User: What surface does this minibinder cover on RuvC, the crossover junction endodeoxyribonuclease from Alphaproteobacteria?
Target, possibly a single domain: MGWGVIEKHGSRLSFIGCGVVNSAGDDLAERLLSLHHGLTEVLRAYAPETAAVEQTFVNKDAVATLKLGQARGIALLVPAQFGLGVAEYAPNKVKKTVVGVGHASKDQIKHMVKMQLPSADVSKADAADALAIAICHAHHHTYAAMTLARTGS
Starting binder, 65 residues: EIEYYSLQRDENGNYYFIYAERDRRGRWREYVVYFPNAEDAREFFRRFRRRYRRNGDIFIIFRFQ

Co-folded model of the target and the binder:
């Protein structure tokens, strides 16, 4: 499971870090516990205000679908233990937000990520994709916060 | 004055913090600090952001692969 972290201050986005959490163990329970511990450590380190996850789609491979569901369950559970909701974004929505079209290529996504996060090291495998989701969340979180903001007592 | 800062994790799972600060002569200097655990990294990250008044929101994203 990969993760990416950014800071948003007004309209300014800054790269903070990225990495992976690997599950380890001989059986499913051990692997889920390993994943849970790894995500817990990441959330402790960064203390984020909000979280998001890439939306998953069911495919023909039933084993792969089950593994994605198990990982997704942990990715929802751990932020909830920290009092965080988790927003979900479809790949096409991420591409539309970052590039302006839903069918953007990986090169187009990488280009736009570099423009919005100049200090990011996008040379790492899949770093650009993770950061594109972060940019998407930052844009939509801002809209939600403005829409849901309460005034008064 | 902080030009940039980052909290990252190396190949071995150790956290490290990188930042660039402008010295009194206007030169940029880059610093790296390593941590043995997430709690130490979080405390340094929190103190750093408070000291340099970095009040932006921290967003985390998870990706399945």
């Amino acid at each position: 499971m990969g993760w990416g972290v950014i800071e948003k201050h007004g309209s300014r986005l800054s790269f903070i870090g990225c990495g992976v959490v690997n599950s380890a163990g001989d059986d499913l329970a051990e692997r889920l516990l390993s994943l849970h511990h790894g995500l817990t450590e990441v959330l402790r380190a960064y203390a984020p205000e909000t979280a998001a996850v890439e939306q998953t789609f069911v495919n023909k491979d039933a084993v792969a679908t089950l593994k994605l569901g198990q990982a997704r369950g942990i990715a929802l559970l751990v932020p909830a233990q920290f009092g965080l909701g988790v927003a979900e974004y479809a790949p096409n929505k991420v591409k539309k937000t970052v590039v302006g079209v839903g069918h953007a290529s990986k090169d187009q996504i990488k280009h736009m990520v570099k423009m919005q996060l100049p200090s990011a090291d996008v040379s790492k495998a899949d770093a650009a994709d993770a950061l594109a989701i972060a940019i998407c969340h930052a844009h939509h979180h801002t809209y939600a916060a403005m829409t849901l903001a309460r005034t008064g007592s | 004055e902080i030009e940039y800062y980052s909290l990252q994790r190396d190949e071995n799972g150790n956290y490290y913090f990188i930042y660039a600060e402008r010295d009194r002569r206007g030169r940029w200097r880059e610093y790296v600090v390593y941590f043995p655990n997430a709690e130490d990294a979080r405390e340094f990250f929190r103190r750093f952001r408070r000291r340099y008044r970095r009040n932006g929101d921290i967003f985390i994203i998870f990706r399945f692969q």

Expert: It covers several target strands and their flanking helices, with its own fourth strand pairing between two of those strands. All structures and binding changes here are computed, not measured in the lab.

User: Would Phe59→Trp, in that fourth strand, disrupt binding?

Expert: No, it is predicted to enhance binding, and this becomes the best design so far. Both rings touch the same target residues, including Lys8, His137 and His141, so the contacts don't explain the gain. The larger indole may fill the site better.

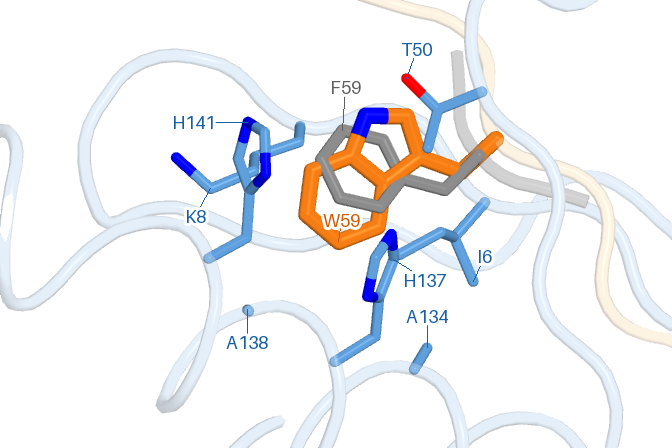
Phe59→Trp near target Lys8, His137 and His141, with the old side chain gray, the new orange and target residues blue. Each close-up shows one of several predicted models, with close polar atoms joined by dashes; the text goes by what most predictions agree on, which may be fewer bonds.

User: Would I regret ordering Gln8→Met, Asp57→Glu, Phe62→Met and Arg63→Lys together?

Expert: No, predicted binding improves, and all four carry forward. Met8 gives up a hydrogen bond to target Lys124, while Glu57 rests against target Glu49. Met62 trades target Trp3 for Ala75 and Val86, and Lys63 retains the salt bridges to target Glu54 and Asp129. No single substitution can be credited.

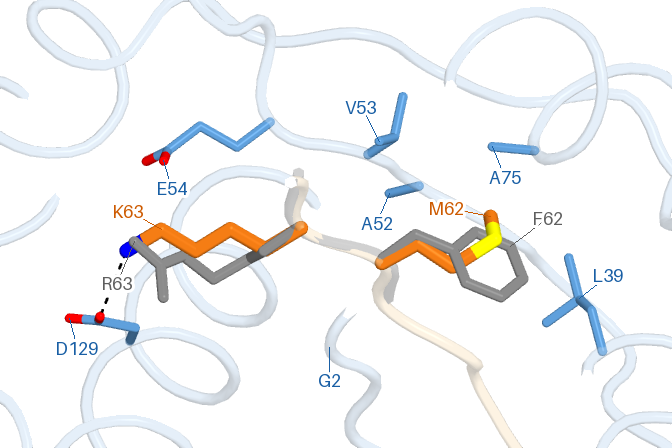
Phe62→Met and Arg63→Lys near target Leu39, Glu54, Ala75 and Asp129.

User: If Tyr15→Trp were the only difference from the best design so far, would binding remain the same?

Expert: No, it is expected to increase, so Trp15 stays. This second-strand residue still meets target Ala45 and Tyr46 and now reaches Val42, probably burying more nonpolar helix surface.

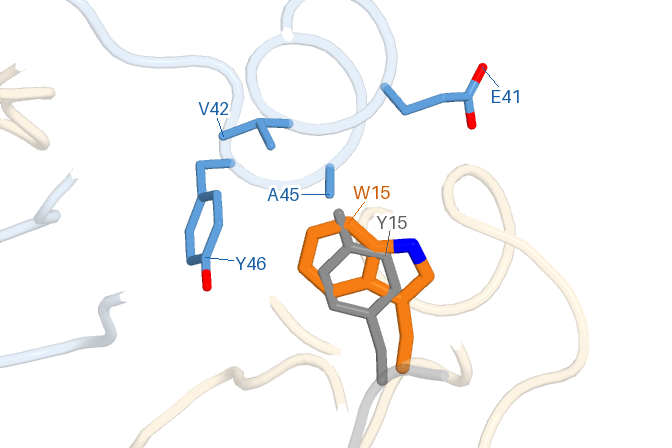
Tyr15→Trp near target Val42, Ala45 and Tyr46.

User: Would Leu7→His, Arg9→Asn, Ile61→Tyr and Phe64→Arg disrupt binding?

Expert: Yes, predicted binding is far worse, and the set is dropped. No reliable placement emerges, so the new contacts are unknown. Previously, Leu7 lay against target Ala45 and Tyr46, Ile61 against Ile133, and Phe64 against Val53 and Leu68. Polar groups could suit these nonpolar sites poorly, but the cause isn't isolated.

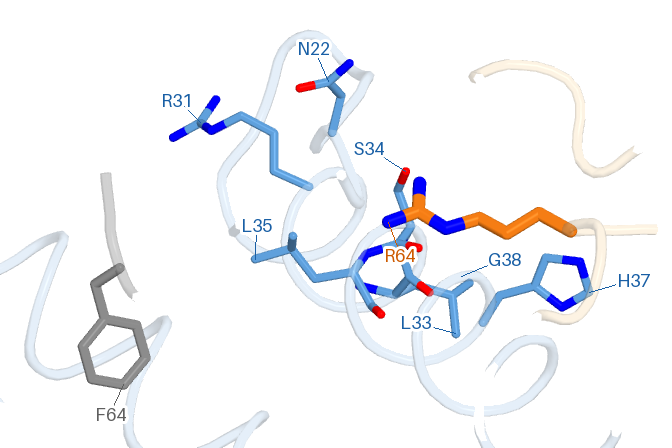
Phe64→Arg, laid onto the earlier design's pose, with target Arg31, Leu33 and Leu35.

User: Is Ile60→Glu something I'd regret ordering?

Expert: Probably; modelled binding gets worse, so Ile60 stays. Glutamate preserves the fourth strand's backbone bonds to target Thr50 and Ala52 but loses Val5. Placing a charge against target Leu43 and Pro48 is likely costly.

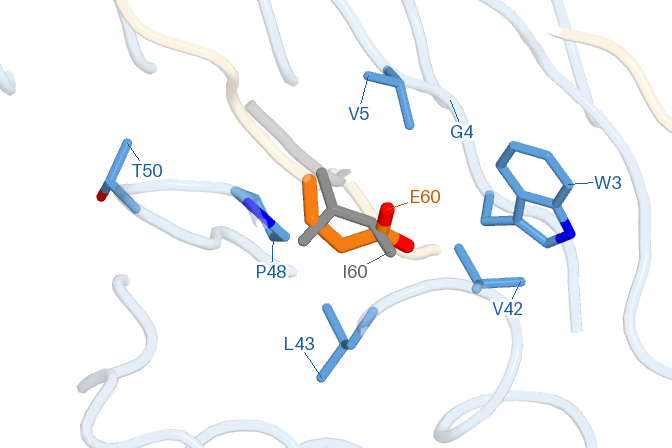
Ile60→Glu near target Val5, Leu43 and Pro48.

User: With only Asn55→Thr, would binding remain the same?

Expert: Yes, roughly, by prediction, and it isn't adopted. This loop asparagine only grazes the target. Threonine adds a hydrogen bond to target His9, perhaps worth little where water competes.

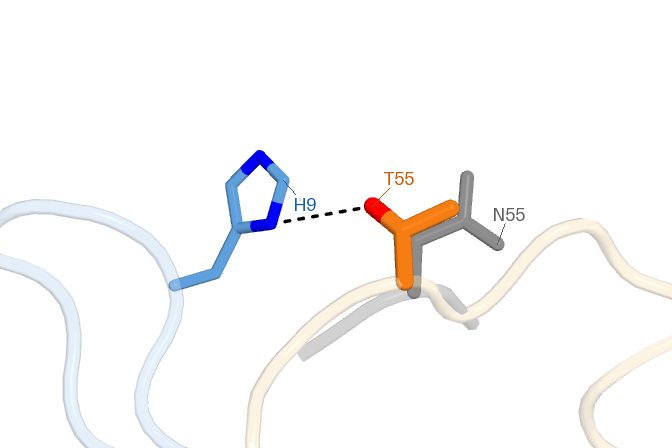
Asn55→Thr beside target His9.

User: Would Trp15→Met disrupt binding?

Expert: Yes, predicted binding weakens, so Trp15 remains. The indole covers target Val42, Ala45 and Tyr46, whereas methionine just brushes Ala45. Together with the tyrosine result, this suggests that a broad ring matters.

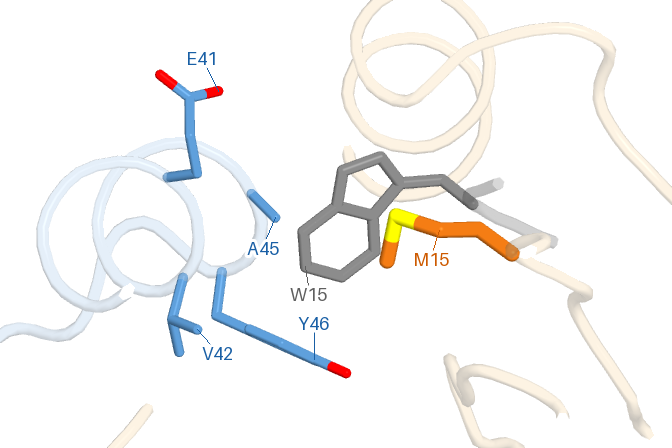
Trp15→Met near target Val42, Ala45 and Tyr46.

User: Would I regret ordering Phe45→Val?

Expert: Probably; computed binding declines, and valine is set aside. From the binder's helix, phenylalanine reaches target Ile16 and Tyr46. Valine makes no lasting contact, presumably being too short.

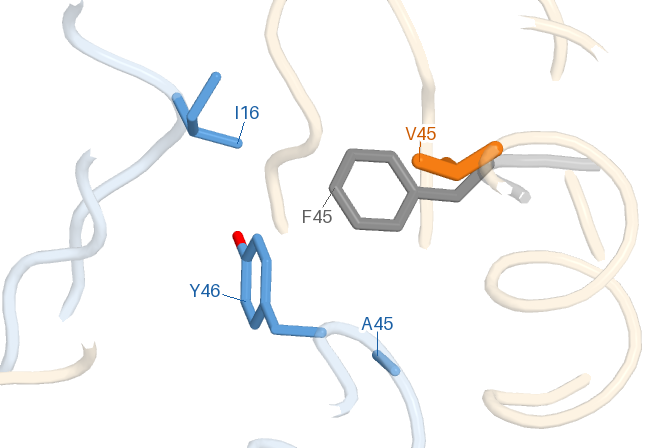
Phe45→Val near target Ile16 and Tyr46.

User: If Glu39→Phe were the only difference, would binding remain the same?

Expert: Yes, it is expected to stay about level, and Glu39 is retained. This helix residue's salt bridge to target Arg44 disappears with nothing replacing it, so that pairing appears dispensable.

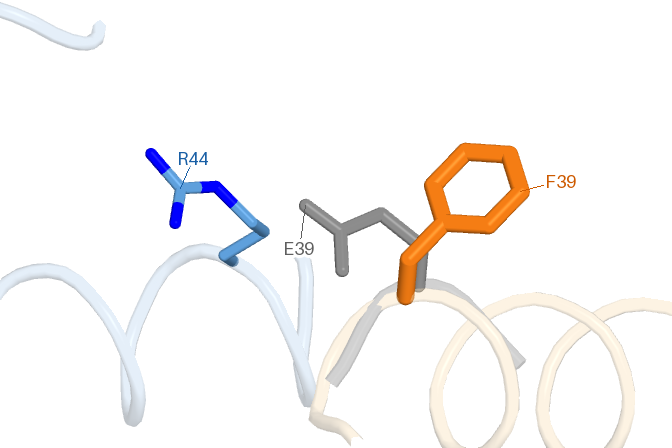
Glu39→Phe near target Arg44.

User: Would Leu7→Val, Arg49→Trp and Ile61→Leu disrupt binding?

Expert: Yes, severely in the prediction, and none is kept. The binder has no dependable pose. Tryptophan cannot reproduce Arg49's salt bridge to target Glu7, and the other substitutions reshape side chains that met target Tyr46 and Ile133. Any of them could be responsible.

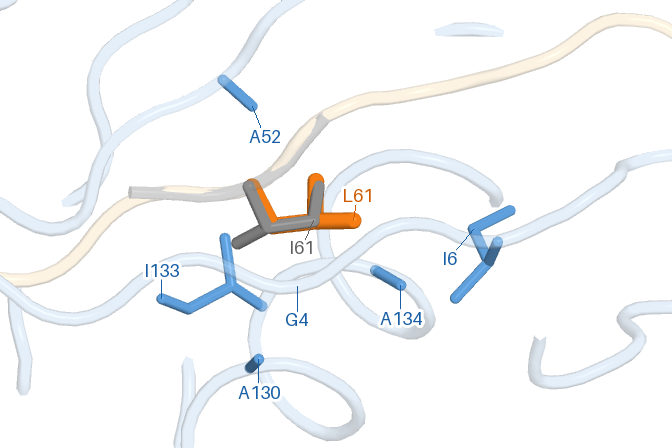
Ile61→Leu near target Ala130, Ile133 and Ala134.

User: Is Ile61→Ala something I'd regret ordering?

Expert: No, predicted binding improves, making this the best design so far. Alanine keeps the backbone bond to target Gly4 and contact with Ile133 and Ala134. It gains target Ala52, while binder Lys63 takes over Ala130. A small side chain may let the strand settle more comfortably against the target helix.

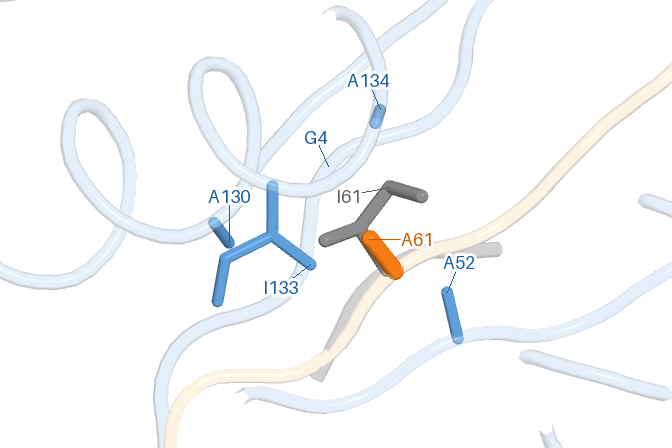
Ile61→Ala near target Gly4, Ala52, Ile133 and Ala134.

User: With Phe45→Leu, Phe64→Leu and Gln65→Asn as the only differences, would binding remain the same?

Expert: No, it is predicted to increase, and all three carry forward. Leu45 loses target Ile16 but, unlike valine, still reaches Tyr46. In the binder's tail, Leu64 gives up target Met1 and Ala75 while holding Val53 and Ala71, and Asn65 settles against Asp126. These contacts don't readily explain the gain or single out its source.

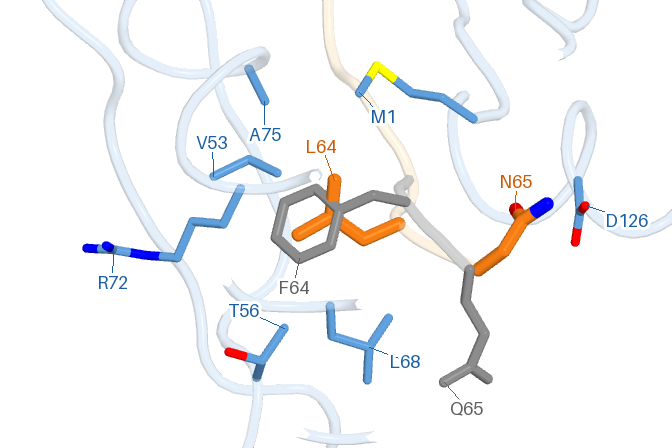
Phe64→Leu and Gln65→Asn near target Val53, Arg72 and Asp126.

User: Would Tyr5→Arg, Arg42→Glu, Leu45→Met and Lys63→Leu disrupt binding?

Expert: Yes, modelled binding falls sharply, so these are discarded. The binder cannot be placed with confidence. Before, Tyr5 hydrogen-bonded to target Glu7, Arg42 lay on the target helix at Arg44 and Ala45, Leu45 touched Tyr46, and Lys63 paired with Glu54. Losing a positive charge beside target acids may contribute, but that isn't tested alone.

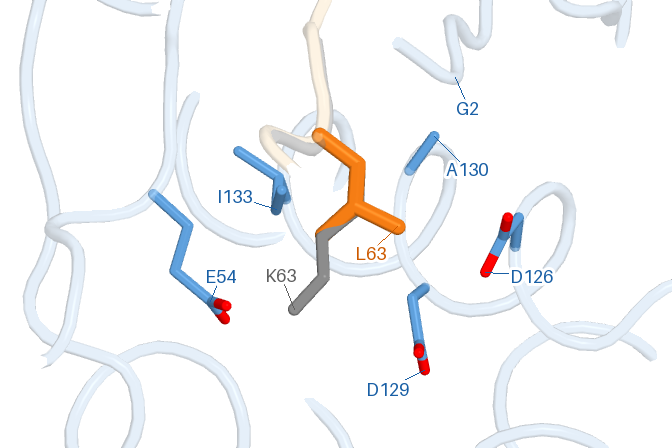
Lys63→Leu near target Glu54, Asp129 and Ile133.

User: Would I regret ordering Leu7→Asn, Arg42→Gln and Ile60→Leu?

Expert: Probably; predicted binding is much worse, and the set is rejected. Asn7 loses leucine's packing and backbone bond to target Ile16, only skimming Cys18 and Tyr46. Gln42 loses target Ala47, and Leu60 loses Val5. Every design replacing Leu7 so far fares badly, which suggests it matters, though other substitutions always accompany it.

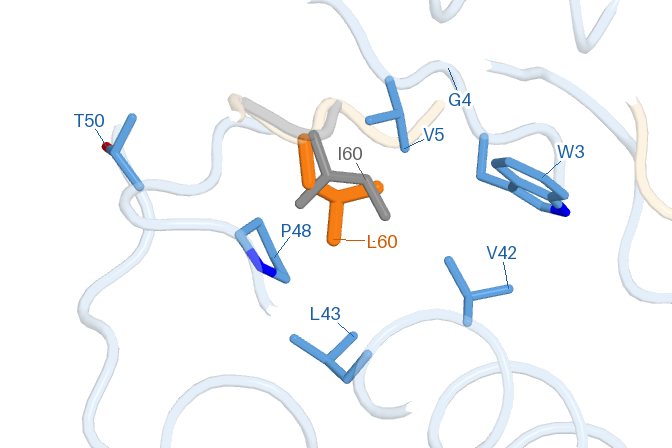
Ile60→Leu near target Val5, Leu43 and Pro48.

User: If Arg54→Thr were the only difference, would binding remain the same?

Expert: No, it is expected to decrease, so Arg54 stays. The loop arginine forms a salt bridge with target Glu7, which short, neutral threonine hardly reaches. Binder Arg9 also loses its bridge to target Glu41. The missing charge pairing probably explains the drop.

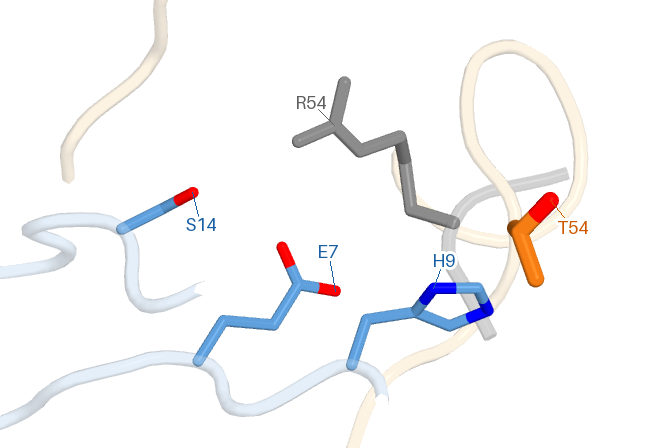
Arg54→Thr near target Glu7 and His9.

User: Would Asp40→Glu, Phe44→Tyr and Ile58→Leu disrupt binding?

Expert: No, predicted binding looks undisturbed, and they aren't adopted. Binder helix positions 40 and 44 have no persistent target contact before or after. In the fourth strand, Leu58 loses target Pro48 but keeps Glu7 and Ile16.

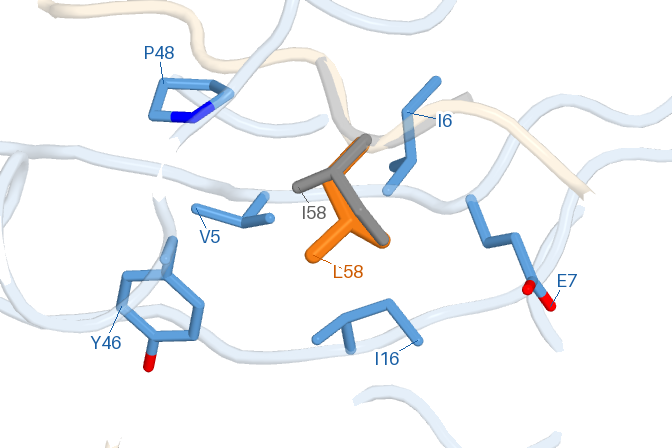
Ile58→Leu near target Glu7, Ile16 and Pro48.

User: Would I regret ordering Ile58→Leu alone?

Expert: Not really; computed binding is about unchanged, and Ile58 remains. Leucine again gives up target Pro48 while preserving the backbone bond to Glu49, so either branched shape seems acceptable.

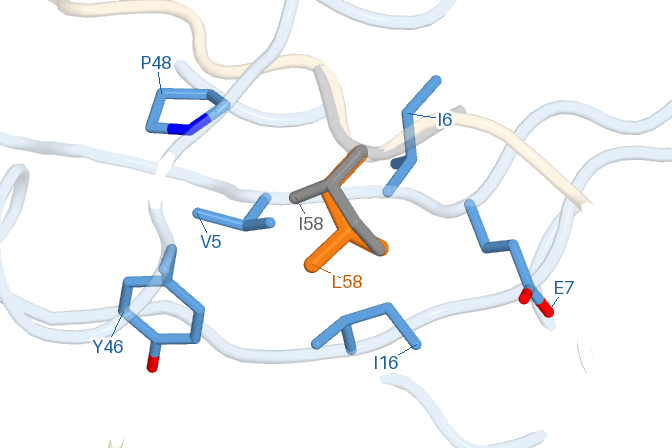
Ile58→Leu alone, with target Glu7, Ile16 and Pro48.

User: Which design is best overall?

Expert: The one combining Gln8→Met, Tyr15→Trp, Phe45→Leu, Asp57→Glu, Phe59→Trp, Ile61→Ala, Phe62→Met, Arg63→Lys, Phe64→Leu and Gln65→Asn. It is predicted to bind far better than the start, with a confidently modelled interface.
Its sequence: EIEYYSLMRDENGNWYFIYAERDRRGRWREYVVYFPNAEDAREFLRRFRRRYRRNGEIWIAMKLN

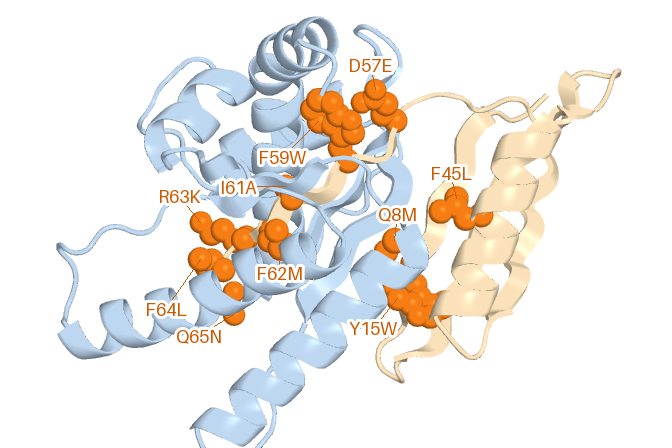
The whole final complex, with the target pale blue, the binder pale orange and side chains differing from the start as orange spheres.

User: What does this target want from a binder?

Expert: The predictions favor backbone pairing along binder positions 57 to 63, with each side chain matched to its site. That means tryptophan at 59 by target His137 and His141, nonpolar isoleucine at 60 against Val5 and Leu43, and small alanine at 61 against Ile133. Position 58 accepts isoleucine or leucine. Met62, Lys63 and Leu64 fit too, though their evidence comes from combined substitutions.

Around target Tyr46, the predictions favor tryptophan at binder position 15, a nonpolar side chain with enough reach at 45, and, less certainly, leucine at 7. They also favor Arg54 facing target Glu7. They argue against a negative charge at 60, losing the ring at 15, shortening 45 to valine, or giving up the salt bridge at 54.